Engineer: One loop of this target, a DUF4406 domain-containing protein from Corynebacterium, carries an arginine with a positive charge a binder could use. The starting binder is a nanobody, and both chains are numbered sequentially, not by an antibody scheme.

Target sequence: MTQIAMYLAGPMTGIPEYNYPTFHAAANKFRAAGYTVLSPAEDEYESQLTAPLPENAEHKYDHYLRLGIEKLLKADAVHMLQGWQSSAGATLEHDIAQKLRLAITYEEPPAS
Starting nanobody: EVQLVESGGGLVQAGGSLRLSCVASGITIDDSNLAWYRQPPGNERDWVATISGTIILYADSVKGRFTVSRDNAKNTLYLQMNSLEPEDTATYYCWDNYNDIWGQGTLVTVSS

Here is the predicted structure of the unmutated complex.
Amino acid sequence: MTQIAMYLAGPMTGIPEYNYPTFHAAANKFRAAGYTVLSPAEDEYESQLTAPLPENAEHKYDHYLRLGIEKLLKADAVHMLQGWQSSAGATLEHDIAQKLRLAITYEEPPAS
Amino acid sequence: EVQLVESGGGLVQAGGSLRLSCVASGITIDDSNLAWYRQPPGNERDWVATISGTIILYADSVKGRFTVSRDNAKNTLYLQMNSLEPEDTATYYCWDNYNDIWGQGTLVTVSS
């Protein structure tokens, strides 16, 4: 019963469809491998929040960042999707994961 | 002064087994976020497995066939590879996330 929970982190803003297809593909792979996956692209928490999202862009960003951090705190590991280094949100989540000493995996290995 | 040295590669028939070793110096393997990657001929490096603390993660393509372990007394990370397939042919690298250090790699060739 003890499944490893993986949070997916990566760029969303500025990519077609908020990069959801990439997140869904990664989630499917890890679930097939027997991991529990926490993905910001599958946020049923948003669907449970029927109140209007904040009109201000800064408050919308804060809202989604908070949701991501909540998932991260529940995770055992974080998987960094391709392009994460260019995303302020994903970079912040990576820094948090390092400080919490979570297991971190990378879709794209760092260049030597 | 951190160094990682892989060994144990070679030629093996499909269905066979190999154990790769990654001997570390300048770090304590127990406190590190370490990974195995592989680079098939003419392709990019692919993630294979990660070990951090008690968490061990596998790519879906190797889960159930490959097992990561470590021997703290020898400061060595192992990759036990079973049920090898020709698609597993690659140079295998050990990587230390915290120091961004790669080993030199060890070649595994799986013949049919």

The arginine is the target's Arg101. What surrounds it, and how does the nanobody meet it?

Analyst: Everything discussed here, structures and binding effects alike, is computed, not measured. In the starting model, the backbone of the binder's Asp31 hydrogen-bonds to the target's Arg101. Next to that arginine runs a target strand, Ala103 to Tyr106, followed by a tail containing Pro109 and Pro110. The binder's CDR2 lies against the strand and the nearby Ile4, Met6, Tyr35 and Ala77, while its CDR3 reaches Tyr106 and Pro110.

Engineer: Start in CDR2, with p.Leu57Thr. How does this variant compare with the template?

Analyst: It is predicted to be severely damaging, so the template stays as it is. In the template, the binder's Leu57 nestles among the target's Ile4, Met6, Tyr35, Ala77 and Thr105. With threonine, the model finds no placement it can trust, so there are no new contacts to read. A likely reason is that threonine is smaller and more polar than this greasy pocket suits.

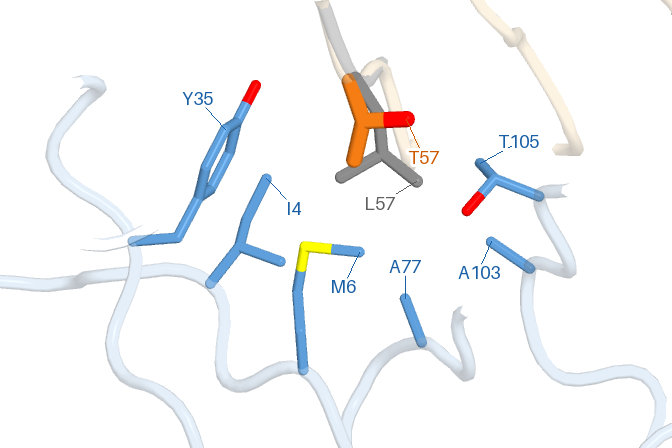
Close-up of p.Leu57Thr laid onto the earlier design's pose, with the old side chain gray, the new one orange, and the target's Ile4, Met6, Tyr35, Ala77, Ala103 and Thr105 blue. Each close-up shows one of several predicted models, with close polar atoms joined by dashes; a bond that most other predictions lack is treated as absent in the text.

Engineer: Next is a double variant, p.Ile55Val + p.Asn97Val, one mutation in CDR2 and one in CDR3.

Analyst: Predicted affinity is about the same, and the template is kept. Val55 still touches the target's Ile4 and Ala103, as Ile55 does. Asn97 loses its hydrogen bond to the target's Tyr106, though Val97 still rests against that ring. Binder Tyr98 gains hydrogen bonds to the backbone of Arg101 and Leu102, which perhaps offsets the loss. The pair is tested together, so neither mutation can be judged alone.

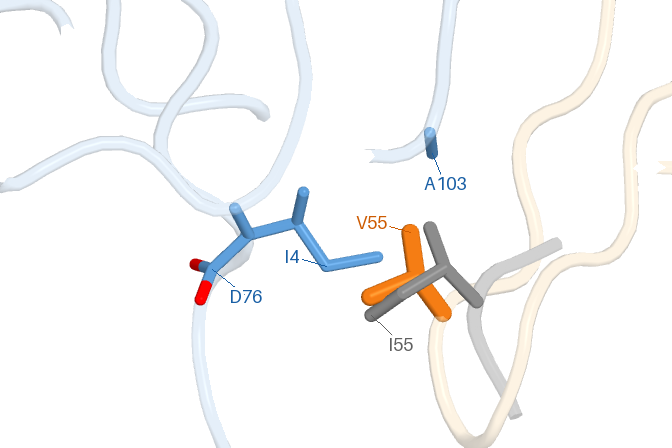
Close-up of p.Ile55Val, with the target's Ile4, Asp76 and Ala103.

Engineer: What about p.Ser52Trp, also in CDR2?

Analyst: This variant ranks far lower, and the template does not change. Ser52 is a small side chain lying against the target's Ala103. Once tryptophan replaces it, the model offers no dependable pose. The contacts therefore cannot show what fails, though the very large ring may be too much for this spot.

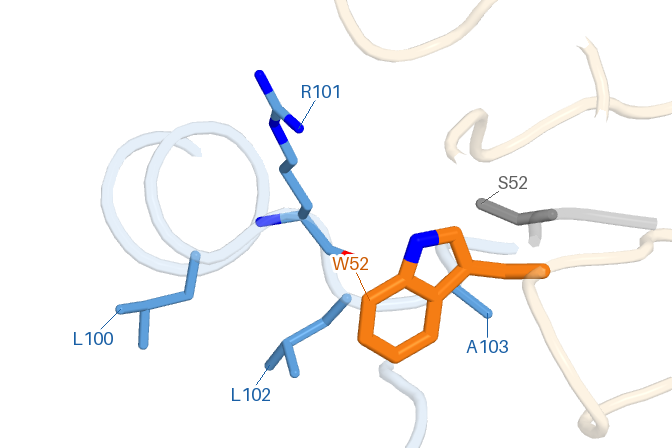
Close-up of p.Ser52Trp, with the target's Leu100, Arg101, Leu102 and Ala103.

Engineer: And p.Ile29Val, in CDR1?

Analyst: It is predicted to be tolerated, with essentially no change, and the template carries on unaltered. Neither isoleucine nor valine keeps a steady contact with the target. Trimming a hydrophobic side chain slightly, away from the interface, would be expected to matter little.

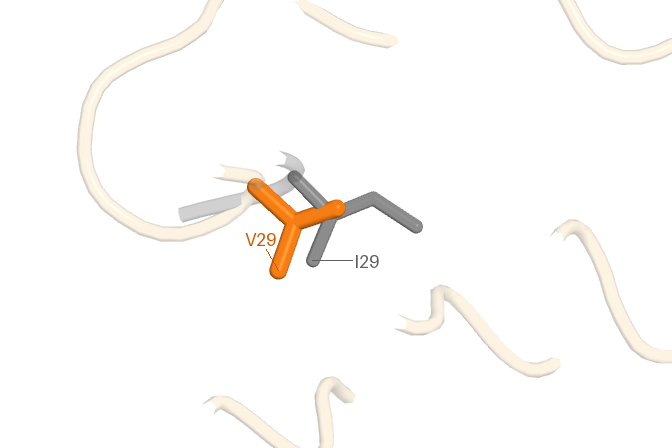
Close-up of p.Ile29Val, where no target residue is close enough to be drawn.

Engineer: Staying in CDR1, how does p.Asn33Gln fare?

Analyst: It is predicted to be advantageous, and it becomes part of the template. Asn33 only grazes the target's Ile104. Gln33 hydrogen-bonds to the backbone of Leu102 and Ile104 and also lies against Ala103. The longer side chain keeps the same amide group, so the gain probably comes from extra reach.

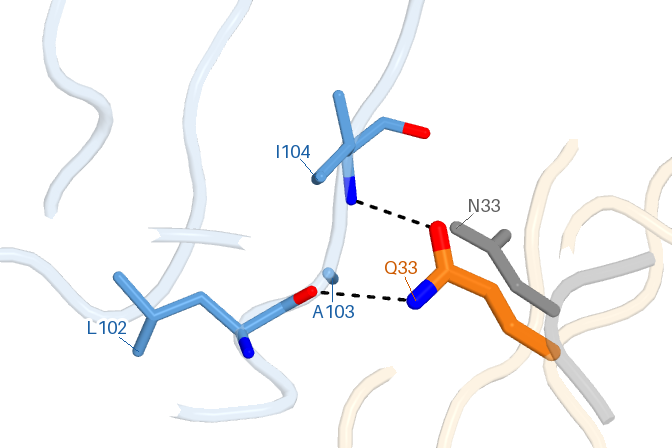
Close-up of p.Asn33Gln, with the target's Leu102, Ala103 and Ile104.

Engineer: With Gln33 in place, consider p.Leu57Gln.

Analyst: Predicted affinity is much lower, and the Gln33 template stands. Leu57 sits against the target's Ile4, Met6, Tyr35 and Ala77, and the glutamine version has no reliable pose. Glutamine is closer to leucine in size than threonine is, so polarity is the likelier problem here.

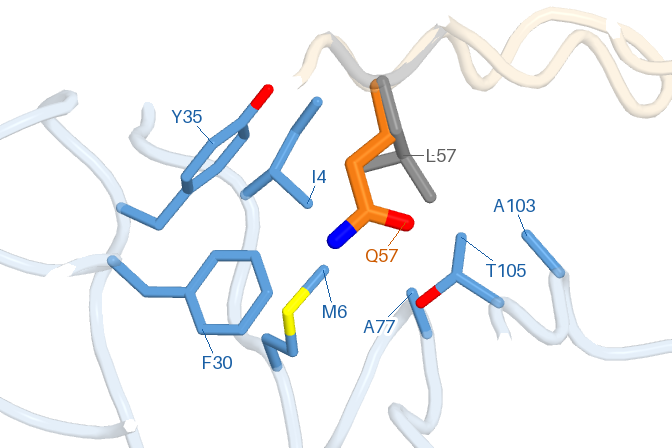
Close-up of p.Leu57Gln laid onto the earlier design's pose, with the target's Ile4, Met6, Phe30, Tyr35, Ala77, Ala103 and Thr105.

Engineer: Then p.Thr50Phe, at the start of CDR2?

Analyst: That mutation is expected to reduce affinity strongly, so it is not carried forward. Thr50 touches the target's Thr105 in the template. Phenylalanine leaves the model without a convincing pose. Its bulk is a plausible cause, but no smaller replacement is available for comparison.

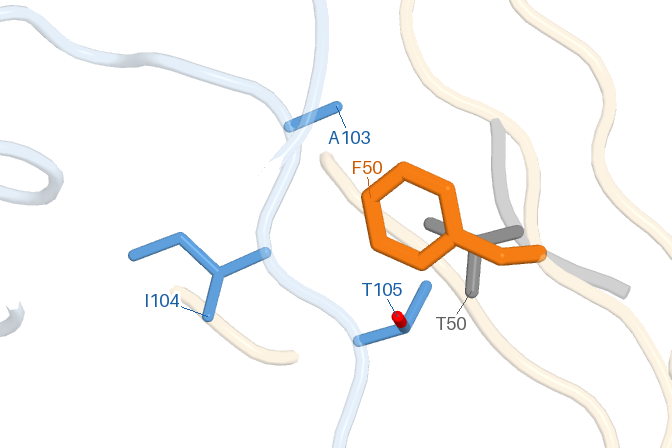
Close-up of p.Thr50Phe, with the target's Ala103, Ile104 and Thr105.

Engineer: How about p.Tyr58Phe, which removes only a hydroxyl?

Analyst: The variant ranks level with the template, which remains in place. Residue 58 meets the target through its own backbone, which hydrogen-bonds to the target's Tyr35 in both versions. Since that bond does not involve the side chain, losing the hydroxyl probably costs little.

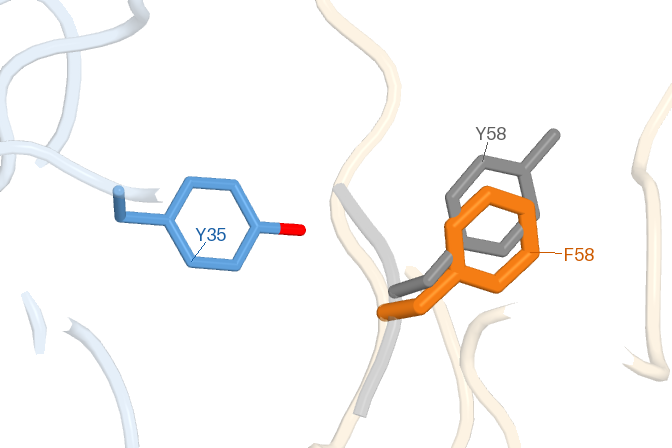
Close-up of p.Tyr58Phe, with the target's Tyr35.

Engineer: Back to position 52, this time with p.Ser52Arg.

Analyst: It is predicted to be tolerated, with little difference either way, and the template keeps its serine. Arg52 still touches the target's Ala103 and adds a hydrogen bond to the backbone of Arg101. Leu57 also regains contact with Thr105, but Gln33 loses its hydrogen bond to the backbone of Leu102. These gains and losses may roughly cancel.

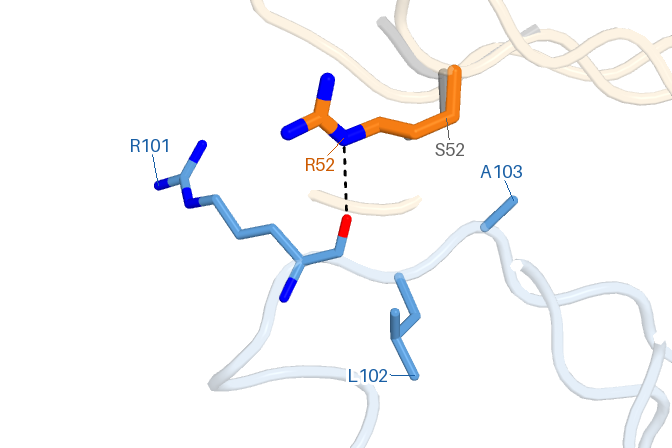
Close-up of p.Ser52Arg, with the target's Arg101, Leu102 and Ala103.

Engineer: Position 57 again, now p.Leu57Arg?

Analyst: This one is predicted to be heavily damaging, and the template holds. Leucine's contacts with the target's Ile4, Met6, Tyr35 and Ala77 are replaced by a model with no trustworthy pose. A positive charge is probably a poor match for such hydrophobic surroundings.

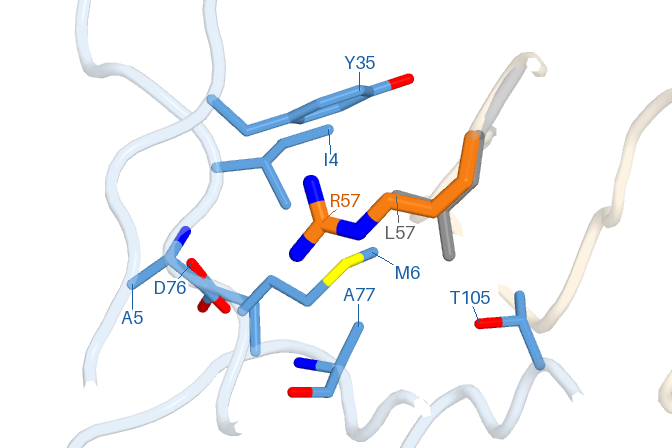
Close-up of p.Leu57Arg laid onto the earlier design's pose, with the target's Ile4, Ala5, Met6, Tyr35, Asp76, Ala77 and Thr105.

Engineer: Moving to CDR3, what does p.Trp95Met do?

Analyst: It is expected to enhance affinity, and Met95 joins Gln33 in the template. Trp95 lies against the target's Tyr106 and Pro110, whereas Met95 makes only slight contact with Pro110. Around it, the binder's Tyr37 now meets Tyr106, and Asn97 hydrogen-bonds to the backbone of Ile104. The smaller side chain may give these neighbors room.

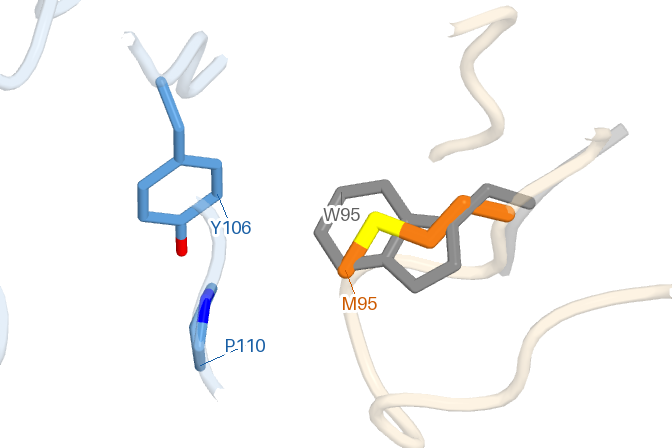
Close-up of p.Trp95Met, with the target's Tyr106 and Pro110.

Engineer: Now two CDR3 mutations together, p.Asn97Thr + p.Asp100Leu.

Analyst: Predicted affinity is higher, and both mutations enter the template. Thr97 gives up asparagine's hydrogen bond to the backbone of the target's Ile104 but lies against Ile104 and Tyr106. Position 100 touches Pro110 before and after, and leucine is likely the better match for a proline because it is hydrophobic and uncharged. Binder Tyr98 also gains a hydrogen bond to the backbone of Arg101. How much each mutation contributes is unknown.

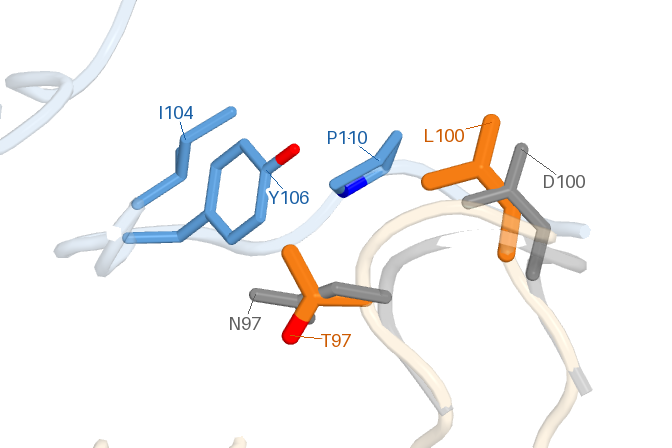
Close-up of p.Asn97Thr + p.Asp100Leu, with the target's Ile104, Tyr106 and Pro110.

Engineer: On that template, p.Ser52Glu puts an acid at position 52.

Analyst: The variant ranks far lower, and Ser52 is retained. Serine's contact with the target's Ala103 gives way to a model with no settled pose. Opposite charges might have favored glutamate near Arg101, so simple charge matching does not account for this result, and the contacts offer no other explanation.

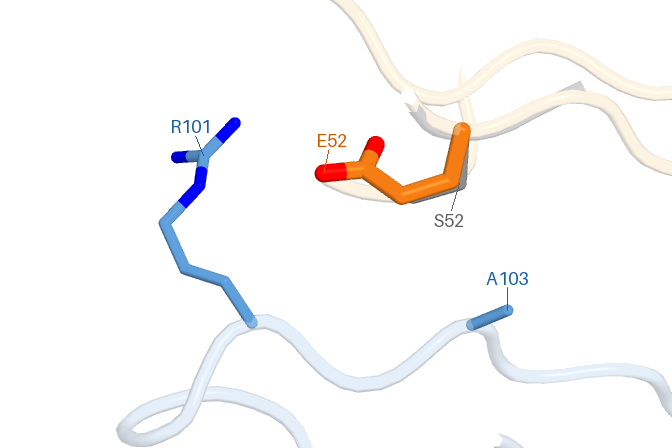
Close-up of p.Ser52Glu, with the target's Arg101 and Ala103.

Engineer: Next, p.Thr97His + p.Tyr98Asp, neighbors in CDR3.

Analyst: Together they are predicted to be strongly damaging, and the template is unchanged. His97 keeps contact with the target's Tyr106 and hydrogen-bonds to the backbone of Ile104. Asp98, however, has no steady contact, whereas Tyr98 lies on Arg101 and hydrogen-bonds to the backbone of Arg101 and Leu102. Binder Tyr37 also loses its contacts with Tyr106, and Lys63 no longer rests on Ala33. Several new contacts appear, at Thr50, Leu57 and Met95, without rescuing the rank. Asp98 is probably too short to replace the tyrosine's contacts, but the pair does not show which mutation does the harm.

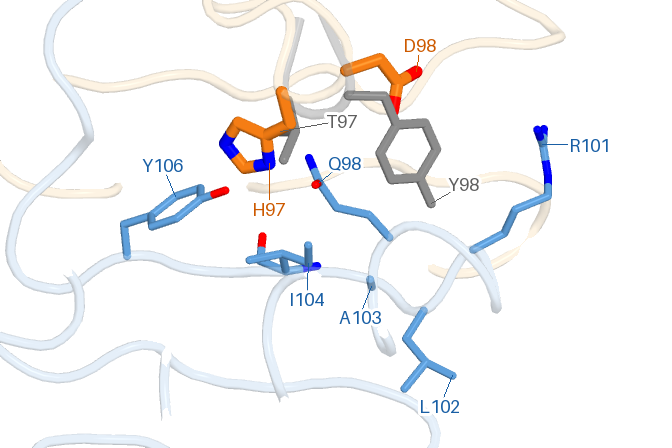
Close-up of p.Thr97His + p.Tyr98Asp, with the target's Gln98, Arg101, Leu102, Ala103, Ile104 and Tyr106.

Engineer: What if tryptophan returns to position 95, as p.Met95Trp?

Analyst: Predicted affinity is far lower, so Met95 stays. Trp95 makes firmer contact with the target's Pro110 than methionine does, yet binder Tyr98 loses its hydrogen bond to the backbone of Arg101. More contact at position 95 itself is therefore not enough. The large ring may disturb its neighbors.

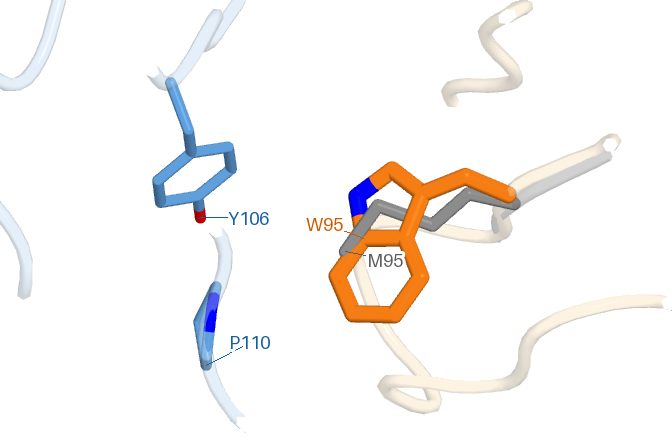
Close-up of p.Met95Trp, with the target's Tyr106 and Pro110.

Engineer: And p.Tyr98Glu, on its own?

Analyst: It is predicted to be tolerated, about level with the template, which keeps Tyr98. The tyrosine's contacts with the target's Arg101 and Leu102 are exchanged for a salt bridge between Glu98 and Arg101. Binder Asp31 forms a salt bridge with the same arginine. Attraction between opposite charges probably makes up for the lost tyrosine contacts.

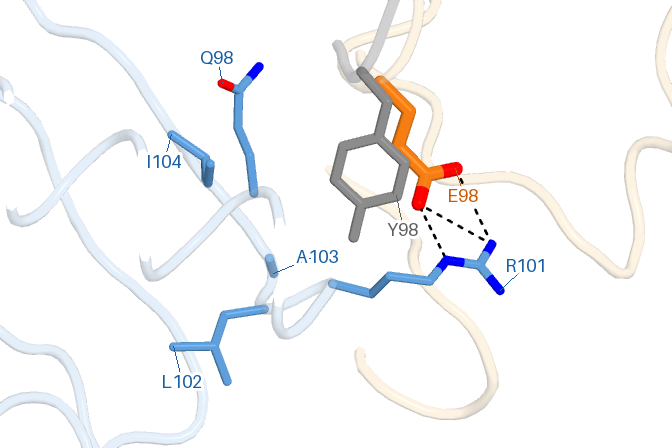
Close-up of p.Tyr98Glu, with the target's Gln98, Arg101, Leu102, Ala103 and Ile104.

Engineer: Now p.Gln33Asn + p.Thr97Asn, which puts the starting residues back at both positions.

Analyst: The pair is expected to reduce affinity greatly, and the template remains. Asn33 keeps a hydrogen bond to the backbone of the target's Leu102 but loses the one to Ile104, along with contact with Ala103. Asn97 hydrogen-bonds to the backbone of Ile104 and still touches Tyr106, but no longer lies against Ile104. Asparagine's shorter reach at position 33 is a likely part of the cost, though the two effects cannot be separated.

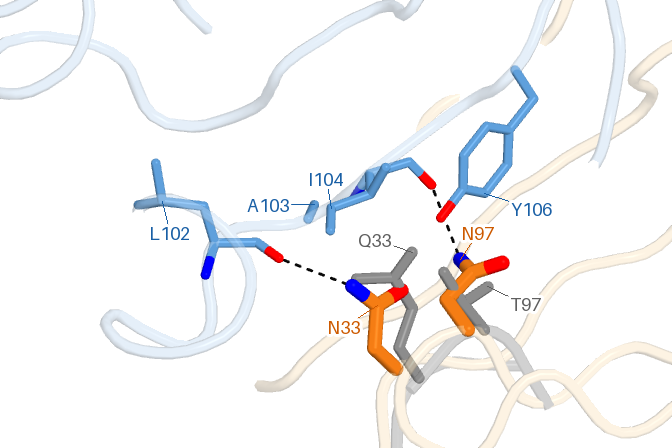
Close-up of p.Gln33Asn + p.Thr97Asn, with the target's Leu102, Ala103, Ile104 and Tyr106.

Engineer: What does p.Thr97His do without a change at position 98?

Analyst: Alone, it is predicted to be strongly damaging, and Thr97 is kept. His97 touches the target's Tyr106 but not Ile104. Tyr37 loses its hydrogen bond to the backbone of Tyr106, and Tyr98 loses its bond to that of Arg101. Histidine is larger than threonine and probably fits this position less well. The result also shows that histidine is enough to cause a large drop without Asp98.

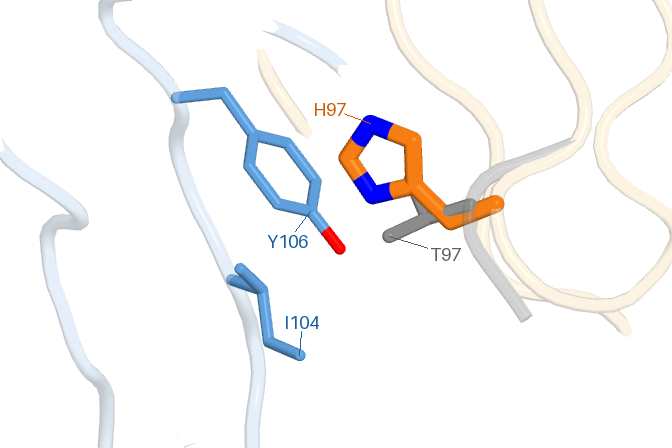
Close-up of p.Thr97His, with the target's Ile104 and Tyr106.

Engineer: And p.Ser52Phe?

Analyst: It ranks about the same, so the template stands. Phe52 spreads over the target's Arg101, Leu102 and Ala103, and two other binder residues gain contacts: Asp60 with Lys29 and Tyr98 with Ile104. Tyr98, however, loses its hydrogen bond to the backbone of Arg101. The added hydrophobic contact is probably offset by that loss.

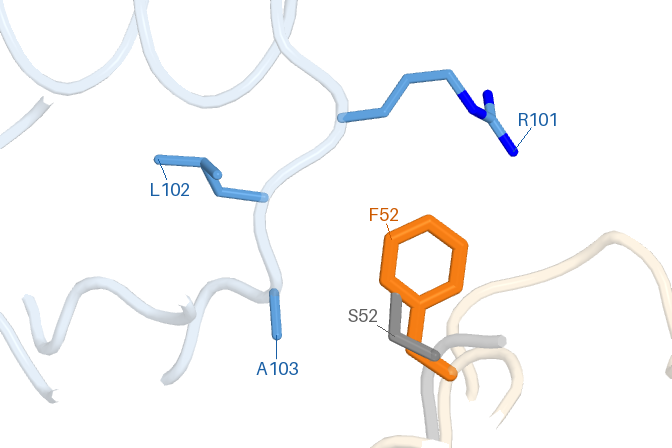
Close-up of p.Ser52Phe, with the target's Arg101, Leu102 and Ala103.

Engineer: Which design comes out on top?

Analyst: It is the template carrying p.Asn33Gln + p.Trp95Met + p.Asn97Thr + p.Asp100Leu. It ranks far higher than the starting nanobody, with moderate confidence in its modelled interface.

Best-ranked nanobody: EVQLVESGGGLVQAGGSLRLSCVASGITIDDSQLAWYRQPPGNERDWVATISGTIILYADSVKGRFTVSRDNAKNTLYLQMNSLEPEDTATYYCMDTYNLIWGQGTLVTVSS

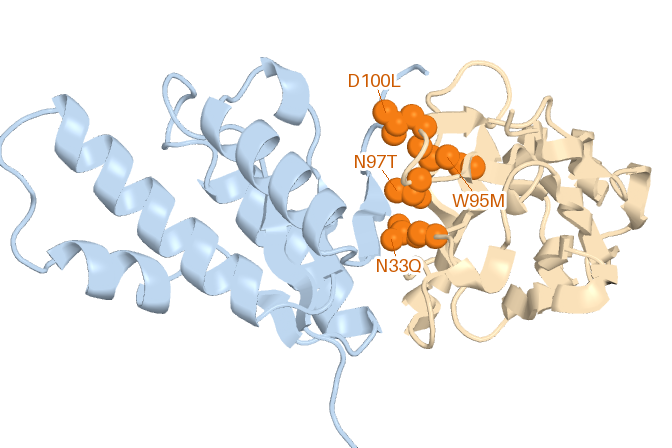
The whole final complex, with the target pale blue, the binder pale orange, and the side chains that differ from the start shown as orange spheres.

Engineer: What does this target want from a binder?

Analyst: The predictions favor a hydrophobic side chain at position 57, facing the target's Ile4 and Tyr35. Leucine is the only one tried, and threonine, glutamine and arginine all fare far worse. At position 33, they favor glutamine, which is long enough to reach the backbone of Leu102 and Ile104.

In CDR3, methionine is preferred to tryptophan at position 95 in both templates where the two are compared. Threonine suits position 97, where it meets Ile104 and Tyr106, and histidine is best avoided there. Leucine at position 100 looks sensible against Pro110, but its benefit is never separated from that of Thr97. Near Arg101, position 98 accepts either tyrosine or glutamate, while aspartate remains in doubt because it is tested only alongside His97.

Position 52 accepts serine, arginine or phenylalanine, but tryptophan and glutamate are predicted to be damaging, so neither size nor charge alone gives a rule. Phenylalanine is best avoided at position 50. Asp31 and Tyr58 contribute through their backbones, and the side chain at position 58 can lose its hydroxyl at little predicted cost. The broader lesson is to judge a mutation by what it does to its neighbors as well as by its own contacts: Met95 touches less than Trp95, yet ranks higher.